# Designing a minibinder for a DUF4431 domain-containing protein

The target is a DUF4431 domain-containing protein from Methyloceanibacter.

Target sequence: MKHATWLLSLILMLAASSAQAASCLQANAPGEIAEGRLSLGQFEDAAGRPEQAFILTLPAPACLEGSEETDNIGDVATIHVYALDETLSAALRKFVGKEVQVRGTPFGAHTAHHHAPIMMDISEIDEI

Starting minibinder: MKKKITKEDFQYFLDNYGYPFTREAKQDALDERGVDFDLENDEDYEEFLEKFREFLRGDFTDEQ

Modelled complex:
Amino acid sequence: MKHATWLLSLILMLAASSAQAASCLQANAPGEIAEGRLSLGQFEDAAGRPEQAFILTLPAPACLEGSEETDNIGDVATIHVYALDETLSAALRKFVGKEVQVRGTPFGAHTAHHHAPIMMDISEIDEI
Amino acid sequence: MKKKITKEDFQYFLDNYGYPFTREAKQDALDERGVDFDLENDEDYEEFLEKFREFLRGDFTDEQ
Repeated sequence: MKHATWLLSLILMLAASSAQAASCLQANAPGEIAEGRLSLGQFEDAAGRPEQAFILTLPAPACLEGSEETDNIGDVATIHVYALDETLSAALRKFVGKEVQVRGTPFGAHTAHHHAPIMMDISEIDEI
Repeated sequence: MKKKITKEDFQYFLDNYGYPFTREAKQDALDERGVDFDLENDEDYEEFLEKFREFLRGDFTDEQ
């Protein structure tokens, strides 16, 4: 009987099955996590003036749940991330083109300055 | 005197200053707009950042 061959296969399968915890981001909750490829997009404000936005392109669609009407967003592929802190702002620019994990407070887009359906005011960014 | 900042002041910042949002760029924009915040003062800086965060979030209301 060749039991050892099947045991190795089972171990690999168990690791894969733990990835099923994809729930919606919680609007206005601090410390929500998103991962993807960071880019710097070119956009316009309501007056047609150019403005830039950091866009996180997700490997799988994300959703947002919240109590406000604008904070309930179905499956979308992008998040507009930003930071007011100088250190985090510099990190965003440095990590353009990289795969990153961000942590922050998500909310639904509701102005002309919001350039993806889900927004995130970040408190952390790490290259992955 | 009252430290009054408006949506127009923040829009001026976005239109005329690039990312990242350095403290120096913020102070230059305030000075050009005649807004009396001193960002070397920690209390002023914290108040300014709170208001700027509200503006970027789309929740800022001009002060009376």

All structures, and all verdicts on whether a substitution strengthens, weakens or maintains binding, are computed rather than measured.

## Helix 3 and the loop after helix 1

What happens when the binder changes from L to S at position 14 and R to Y at position 53?

The variant is a much poorer predicted binder than the start, and cannot be placed reliably on the target. L14, in helix 1, only grazes target H113. R53, in helix 3, lies against target L84 and forms a salt bridge with D121. Tyrosine cannot supply that charge, which may be the larger loss.

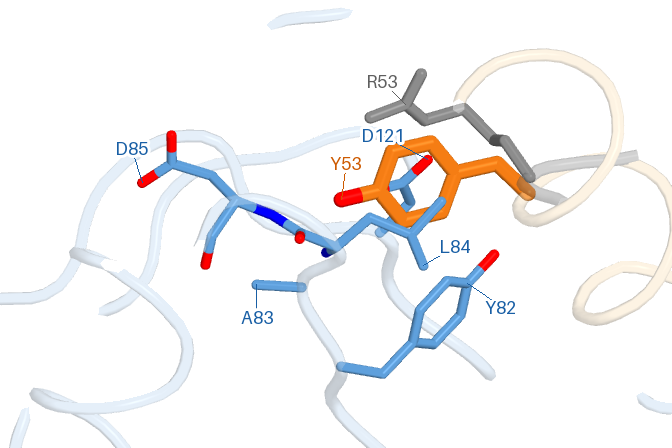
R to Y at position 53, overlaid on the earlier pose near target L84 and D121, with the old side chain gray, the new one orange and target residues blue. The close-ups each come from a single predicted structure, whose polar contacts are dashed; some don't hold up in repeat predictions, and the text doesn't count them.

How do Y to F at position 19 and R to K at position 23 fare?

They give a poorer predicted binder, with an uncertain pose. In the starting design, loop residue Y19 rests against target F54, S89 and L92, and its backbone hydrogen-bonds to R93. R23, in helix 2, has a backbone hydrogen bond with target E86. Both substitutions are conservative, and these contacts do not explain the decline.

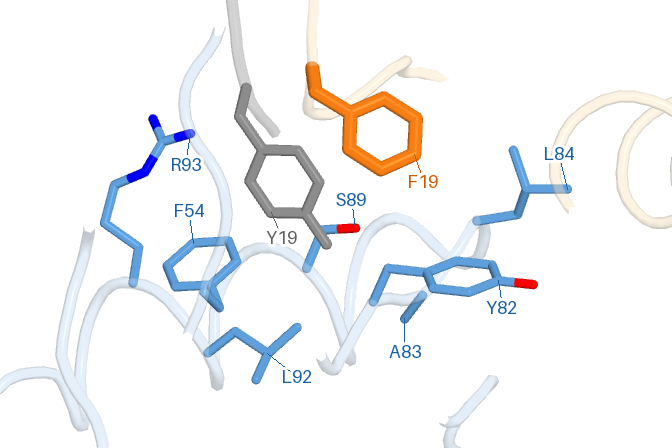
Y to F at position 19, with target F54, S89, L92 and R93.

What about R to Q at position 23 with R to P at position 57?

Predicted binding is much poorer, and no dependable pose emerges. R57, in helix 3, hydrogen-bonds to target N28, leans on F107 and makes a backbone hydrogen bond with H110. Proline lacks arginine's reach and can distort a helix, while glutamine removes a positive charge near target E86. Either could contribute.

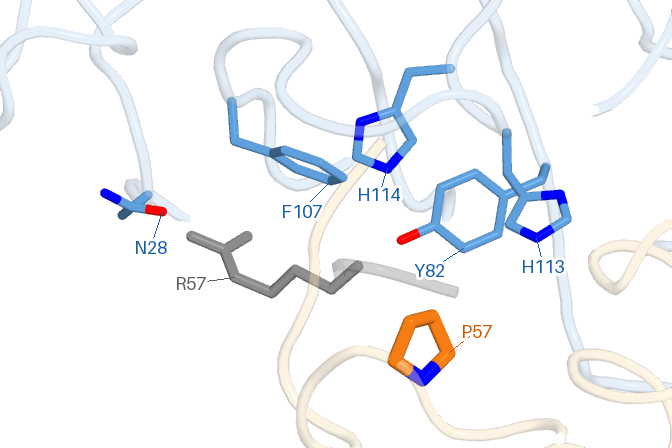
R to P at position 57, overlaid on the earlier pose near target N28, F107 and H114.

What comes of F to W at position 52 and L to Y at position 56?

This pair makes a poorer predicted binder whose placement is unclear. Both original residues sit in helix 3 and touch target L84, and L56 also meets Y82. Larger rings may crowd this hydrophobic patch.

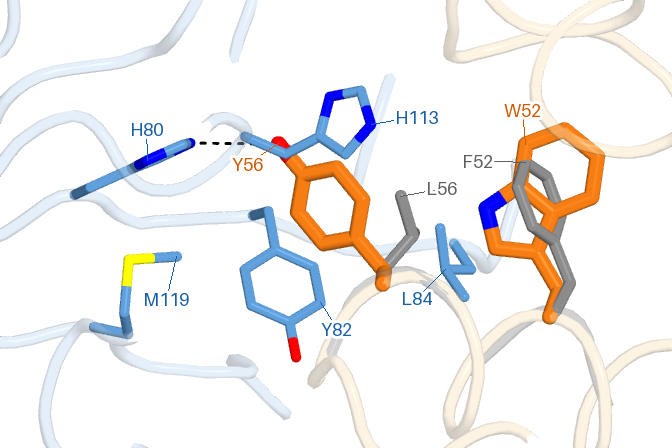
L to Y at position 56 and F to W at position 52, with target H80, Y82 and L84.

How does the design respond to D to E at position 15 and R to Q at position 57?

It becomes a poorer predicted binder, without a trustworthy pose. D15, in helix 1, sits near the like-charged target D45, and glutamate keeps that negative charge. Glutamine at 57 can still form hydrogen bonds, but may be too short to span target N28 and F107 as arginine does.

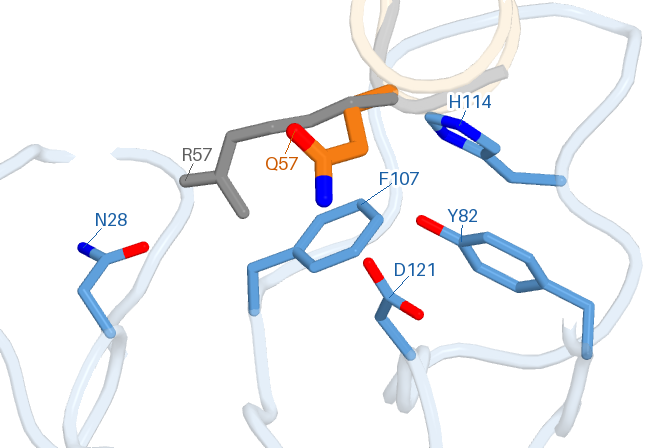
R to Q at position 57, overlaid on the earlier pose near target N28 and F107.

And P to N at position 20 with R to I at position 57?

The result is a poorer predicted binder, and its pose is unresolved. P20, in the loop, touches target S89. Isoleucine at 57 is hydrophobic but has no side-chain group to bond with target N28. Every replacement of R57 has accompanied a decline, which suggests arginine matters, although none is tested alone.

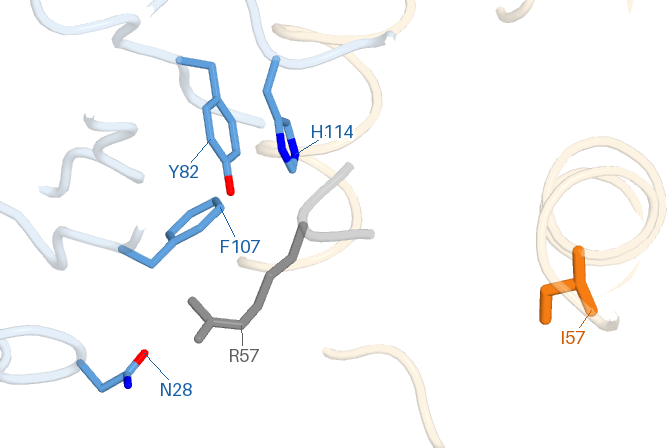
R to I at position 57, overlaid on the earlier pose near target N28 and F107.

## The surfaces around target H113 and Y82

What do Q to E at position 11 and Y to W at position 19 do?

They produce a better predicted binder, which becomes the best design so far. In helix 1, Q11 hydrogen-bonds to target D45 and H113 and touches R49; E11 keeps the H113 bond and nestles against that histidine. W19 leaves the tyrosine's site by target F54, S89 and L92 to lie against E51, H80, Y82 and H113, with a hydrogen bond to E51. Tryptophan's broad ring and NH donor plausibly suit this aromatic, partly polar surface, though the trial cannot divide the credit.

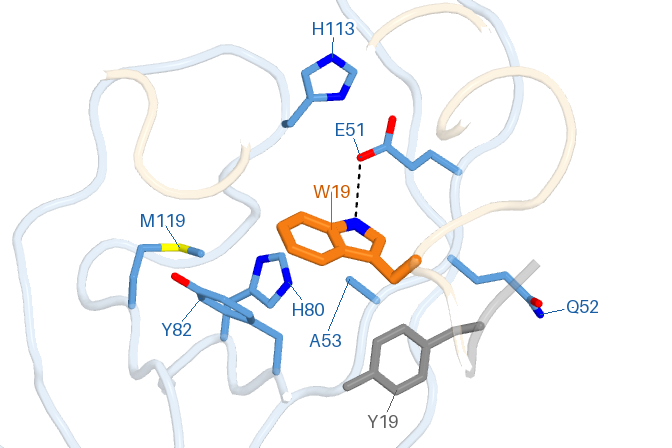
Y to W at position 19, with the old binder overlaid on the new pose near target E51, H80, Y82 and H113.

With E11 and W19 in place, how do F to M at position 21 and L to N at position 56 perform?

The variant is a much poorer predicted binder than the best design so far. Loop residue F21 rests on target S89 and R93, whereas M21 only brushes L84 and E86. N56 hydrogen-bonds to target Y82 and still touches it, but gives up leucine's contact with L84. Binder R53 also loses L84, and R57 its bond to target N28. New polar contacts apparently do not make up for the lost hydrophobic ones.

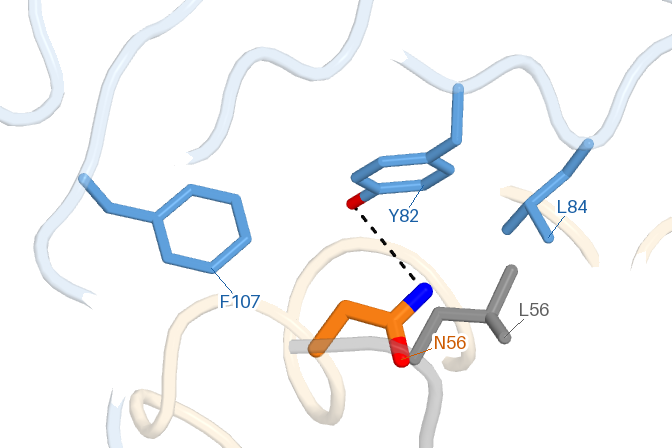
L to N at position 56, with target Y82, L84 and F107.

What if L to N at position 56 comes with R to K at position 53?

This too is a much poorer predicted binder, now with no reliable pose. Asparagine again replaces the leucine that covers target Y82 and L84. Lysine keeps the charge that pairs with target D121 but lacks arginine's flat, branched tip. Since N56 also appears in the previous decline, lysine's own effect remains uncertain.

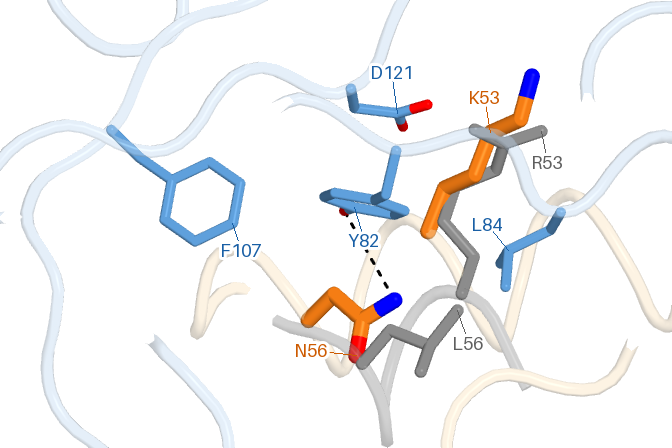
L to N at position 56 and R to K at position 53, with target Y82, L84 and D121.

Where do L to K at position 14 and P to A at position 20 lead?

They lead to a poorer predicted binder. K14 keeps leucine's contact with target H113 and adds a salt bridge to E51. Position 20 stays peripheral, with proline skimming target A83 and S89, and alanine S89 and R93. The contacts offer no clear cause, but show that an added salt bridge need not improve a design.

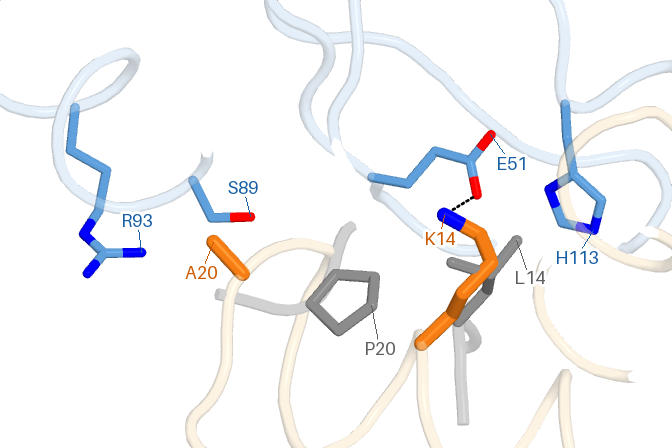
L to K at position 14 and P to A at position 20, with target E51, S89, R93 and H113.

What is the effect of F to Y at position 21 and L to Q at position 49?

The design is a poorer predicted binder, and its pose shifts. Y21 leaves target S89 and R93 to hydrogen-bond with H113, while binder E11 loses its hold on that histidine. In helix 3, Q49 trades leucine's hydrophobic contact with target L84 for a bond to its backbone. The added polar groups may favor a less suitable arrangement.

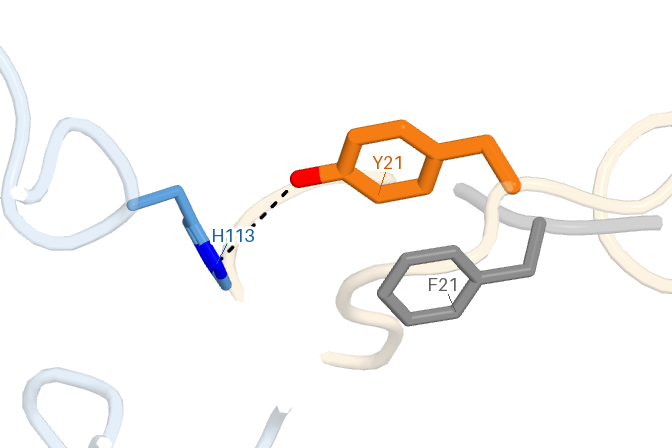
F to Y at position 21, with the old binder overlaid on the new pose near target H113.

## Charged edges and the patch at target L84

How do D to Y at position 15 and F to L at position 52 turn out?

Together they make a better predicted binder, and both are carried forward. D15 forms a salt bridge with target R49 but also sits near the acidic D45 and E51. Y15 lies against R49 without a negative charge, so relief from repulsion may outweigh the lost bridge. L52 retains phenylalanine's contact with target L84, and binder D59 gains a hydrogen bond to H110. Neither substitution is tested separately.

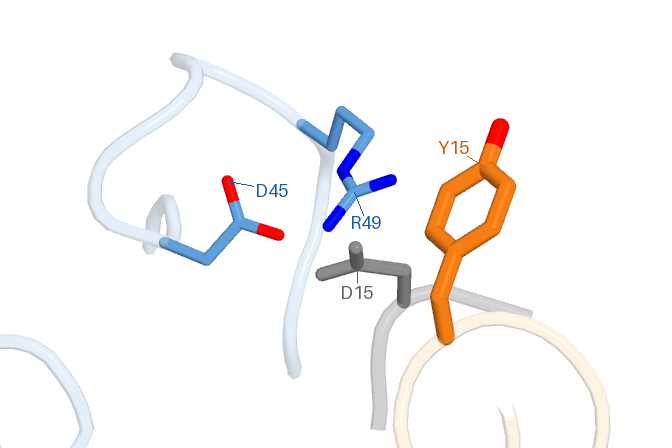
D to Y at position 15, with target D45 and R49.

What follows from E to D at position 11 and K to A at position 26?

A poorer predicted binder results. The shorter D11 still hydrogen-bonds to target H113 but no longer rests against it. In helix 2, K26 forms a salt bridge with target E86, whereas alanine makes no lasting contact. Binder D59 also loses its bond to H110. Both shortened side chains give something up, so either may be responsible.

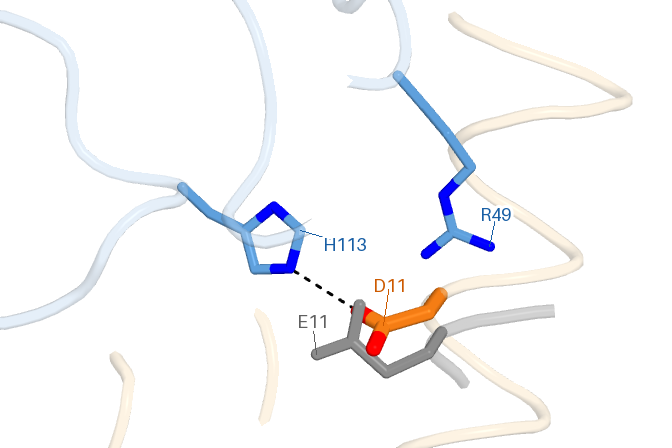
E to D at position 11, with target R49 and H113.

What about T to Y at position 22 and R to L at position 53?

This is a much poorer predicted binder, with no settled placement. Loop residue T22 has only a glancing contact with target E86. Leucine at 53 might still touch target L84, but cannot pair with D121. Tyrosine, lysine and leucine here have all accompanied large declines, pointing to arginine's combination of shape and charge, though each comes with another substitution.

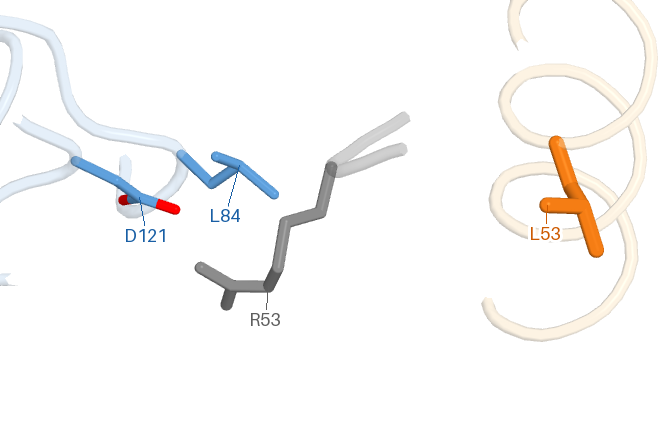
R to L at position 53, overlaid on the earlier pose near target L84 and D121.

How does P to N at position 20 fare alongside A to M at position 29?

The pair yields a better predicted binder and becomes the best design so far. N20 exchanges proline's contact with target S89 for a hydrogen bond to R93, a natural partner for an amide oxygen. Binder W19 recovers contacts with target E51 and H113, while D59 loses its H110 bond. Position 29, in helix 2, has no persistent target contact before or after, though an indirect effect is possible. N20's earlier poor showing may reflect the accompanying loss of R57 or the different background.

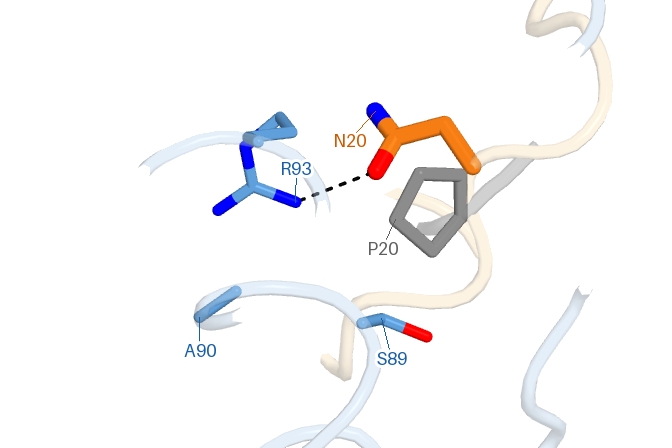
P to N at position 20, with target S89, A90 and R93.

What happens with G to F at position 18 and L to A at position 52?

The design becomes a much poorer predicted binder. Loop residue G18 has no regular target contact, and F18 only grazes target Q52. A52 still touches target L84, but offers less surface than leucine. Binder W19 loses E51 and H113, bonding instead to the backbone of target Q52. Replacing the flexible glycine may disturb its neighbor, or alanine may underfill the patch.

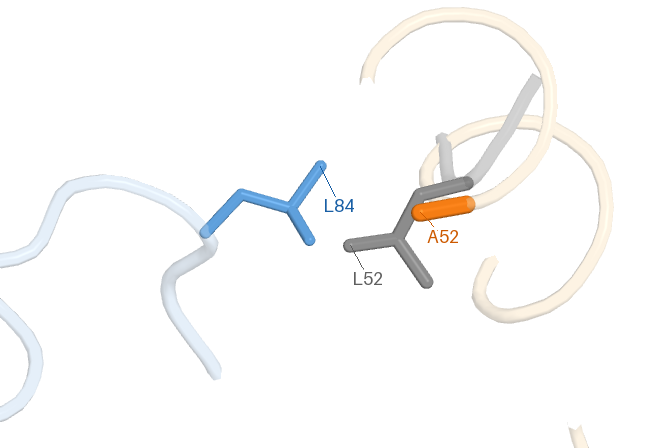
L to A at position 52, with target L84.

How do L to F at position 14 and F to Y at position 21 compare with the best design so far?

They give a much poorer predicted binder. F14 keeps leucine's contact with target H113 and adds E51. F21, which in this design sits against target L84, gives way to a tyrosine that merely skims E86, and binder N20 loses its bond to R93. As in the earlier Y21 trial, the ring leaves its site, suggesting that the hydroxyl is poorly accommodated.

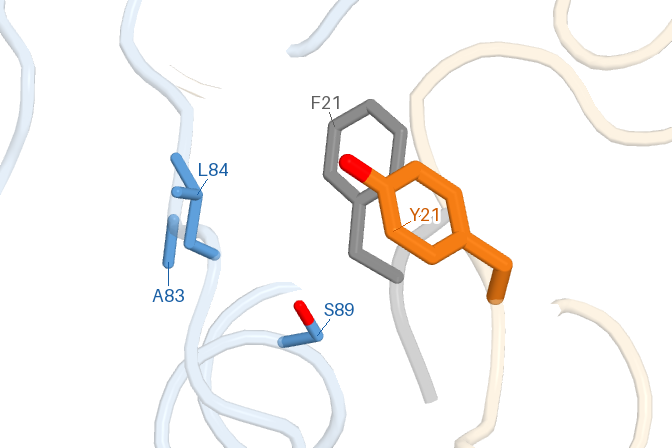
F to Y at position 21, with target A83, L84 and S89.

## What this target wants from a binder

The best design overall carries E11, Y15, W19, N20, M29 and L52. It is a much better predicted binder than the start, and its interface is modelled with confidence.

Its sequence: MKKKITKEDFEYFLYNYGWNFTREAKQDMLDERGVDFDLENDEDYEEFLEKLREFLRGDFTDEQ

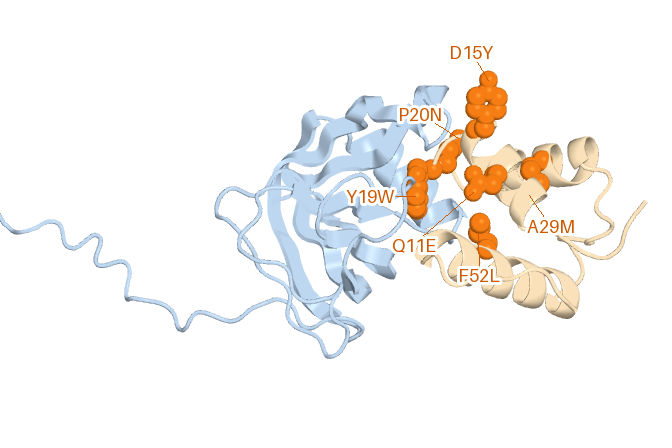
The whole final complex, with the target pale blue, the binder pale orange and side chains that differ from the start as orange spheres.

Because substitutions come in pairs, preferences at single positions are inferences. The predictions favor hydrophobic cover for target L84 from binder F21, L49, L52 and L56, with L56 also reaching Y82. They favor arginine at 53, against target L84 and D121, and at 57, against N28 and F107.

Around target H113, they favor binder E11, L14 and W19, whose large ring also meets E51, H80 and Y82. An uncharged aromatic at 15 suits target R49 and its acidic neighbors. Binder N20 bonds to target R93, while R23 and K26 form salt bridges with E86 and Y45 adds a hydrogen bond to it.

The predictions argue against replacing R53 or R57, adding polar groups at 21, 49 or 56, and making 52 very large or very small. They also disfavor an acid at 15, shorter side chains at 11 and 26, and bulk at G18.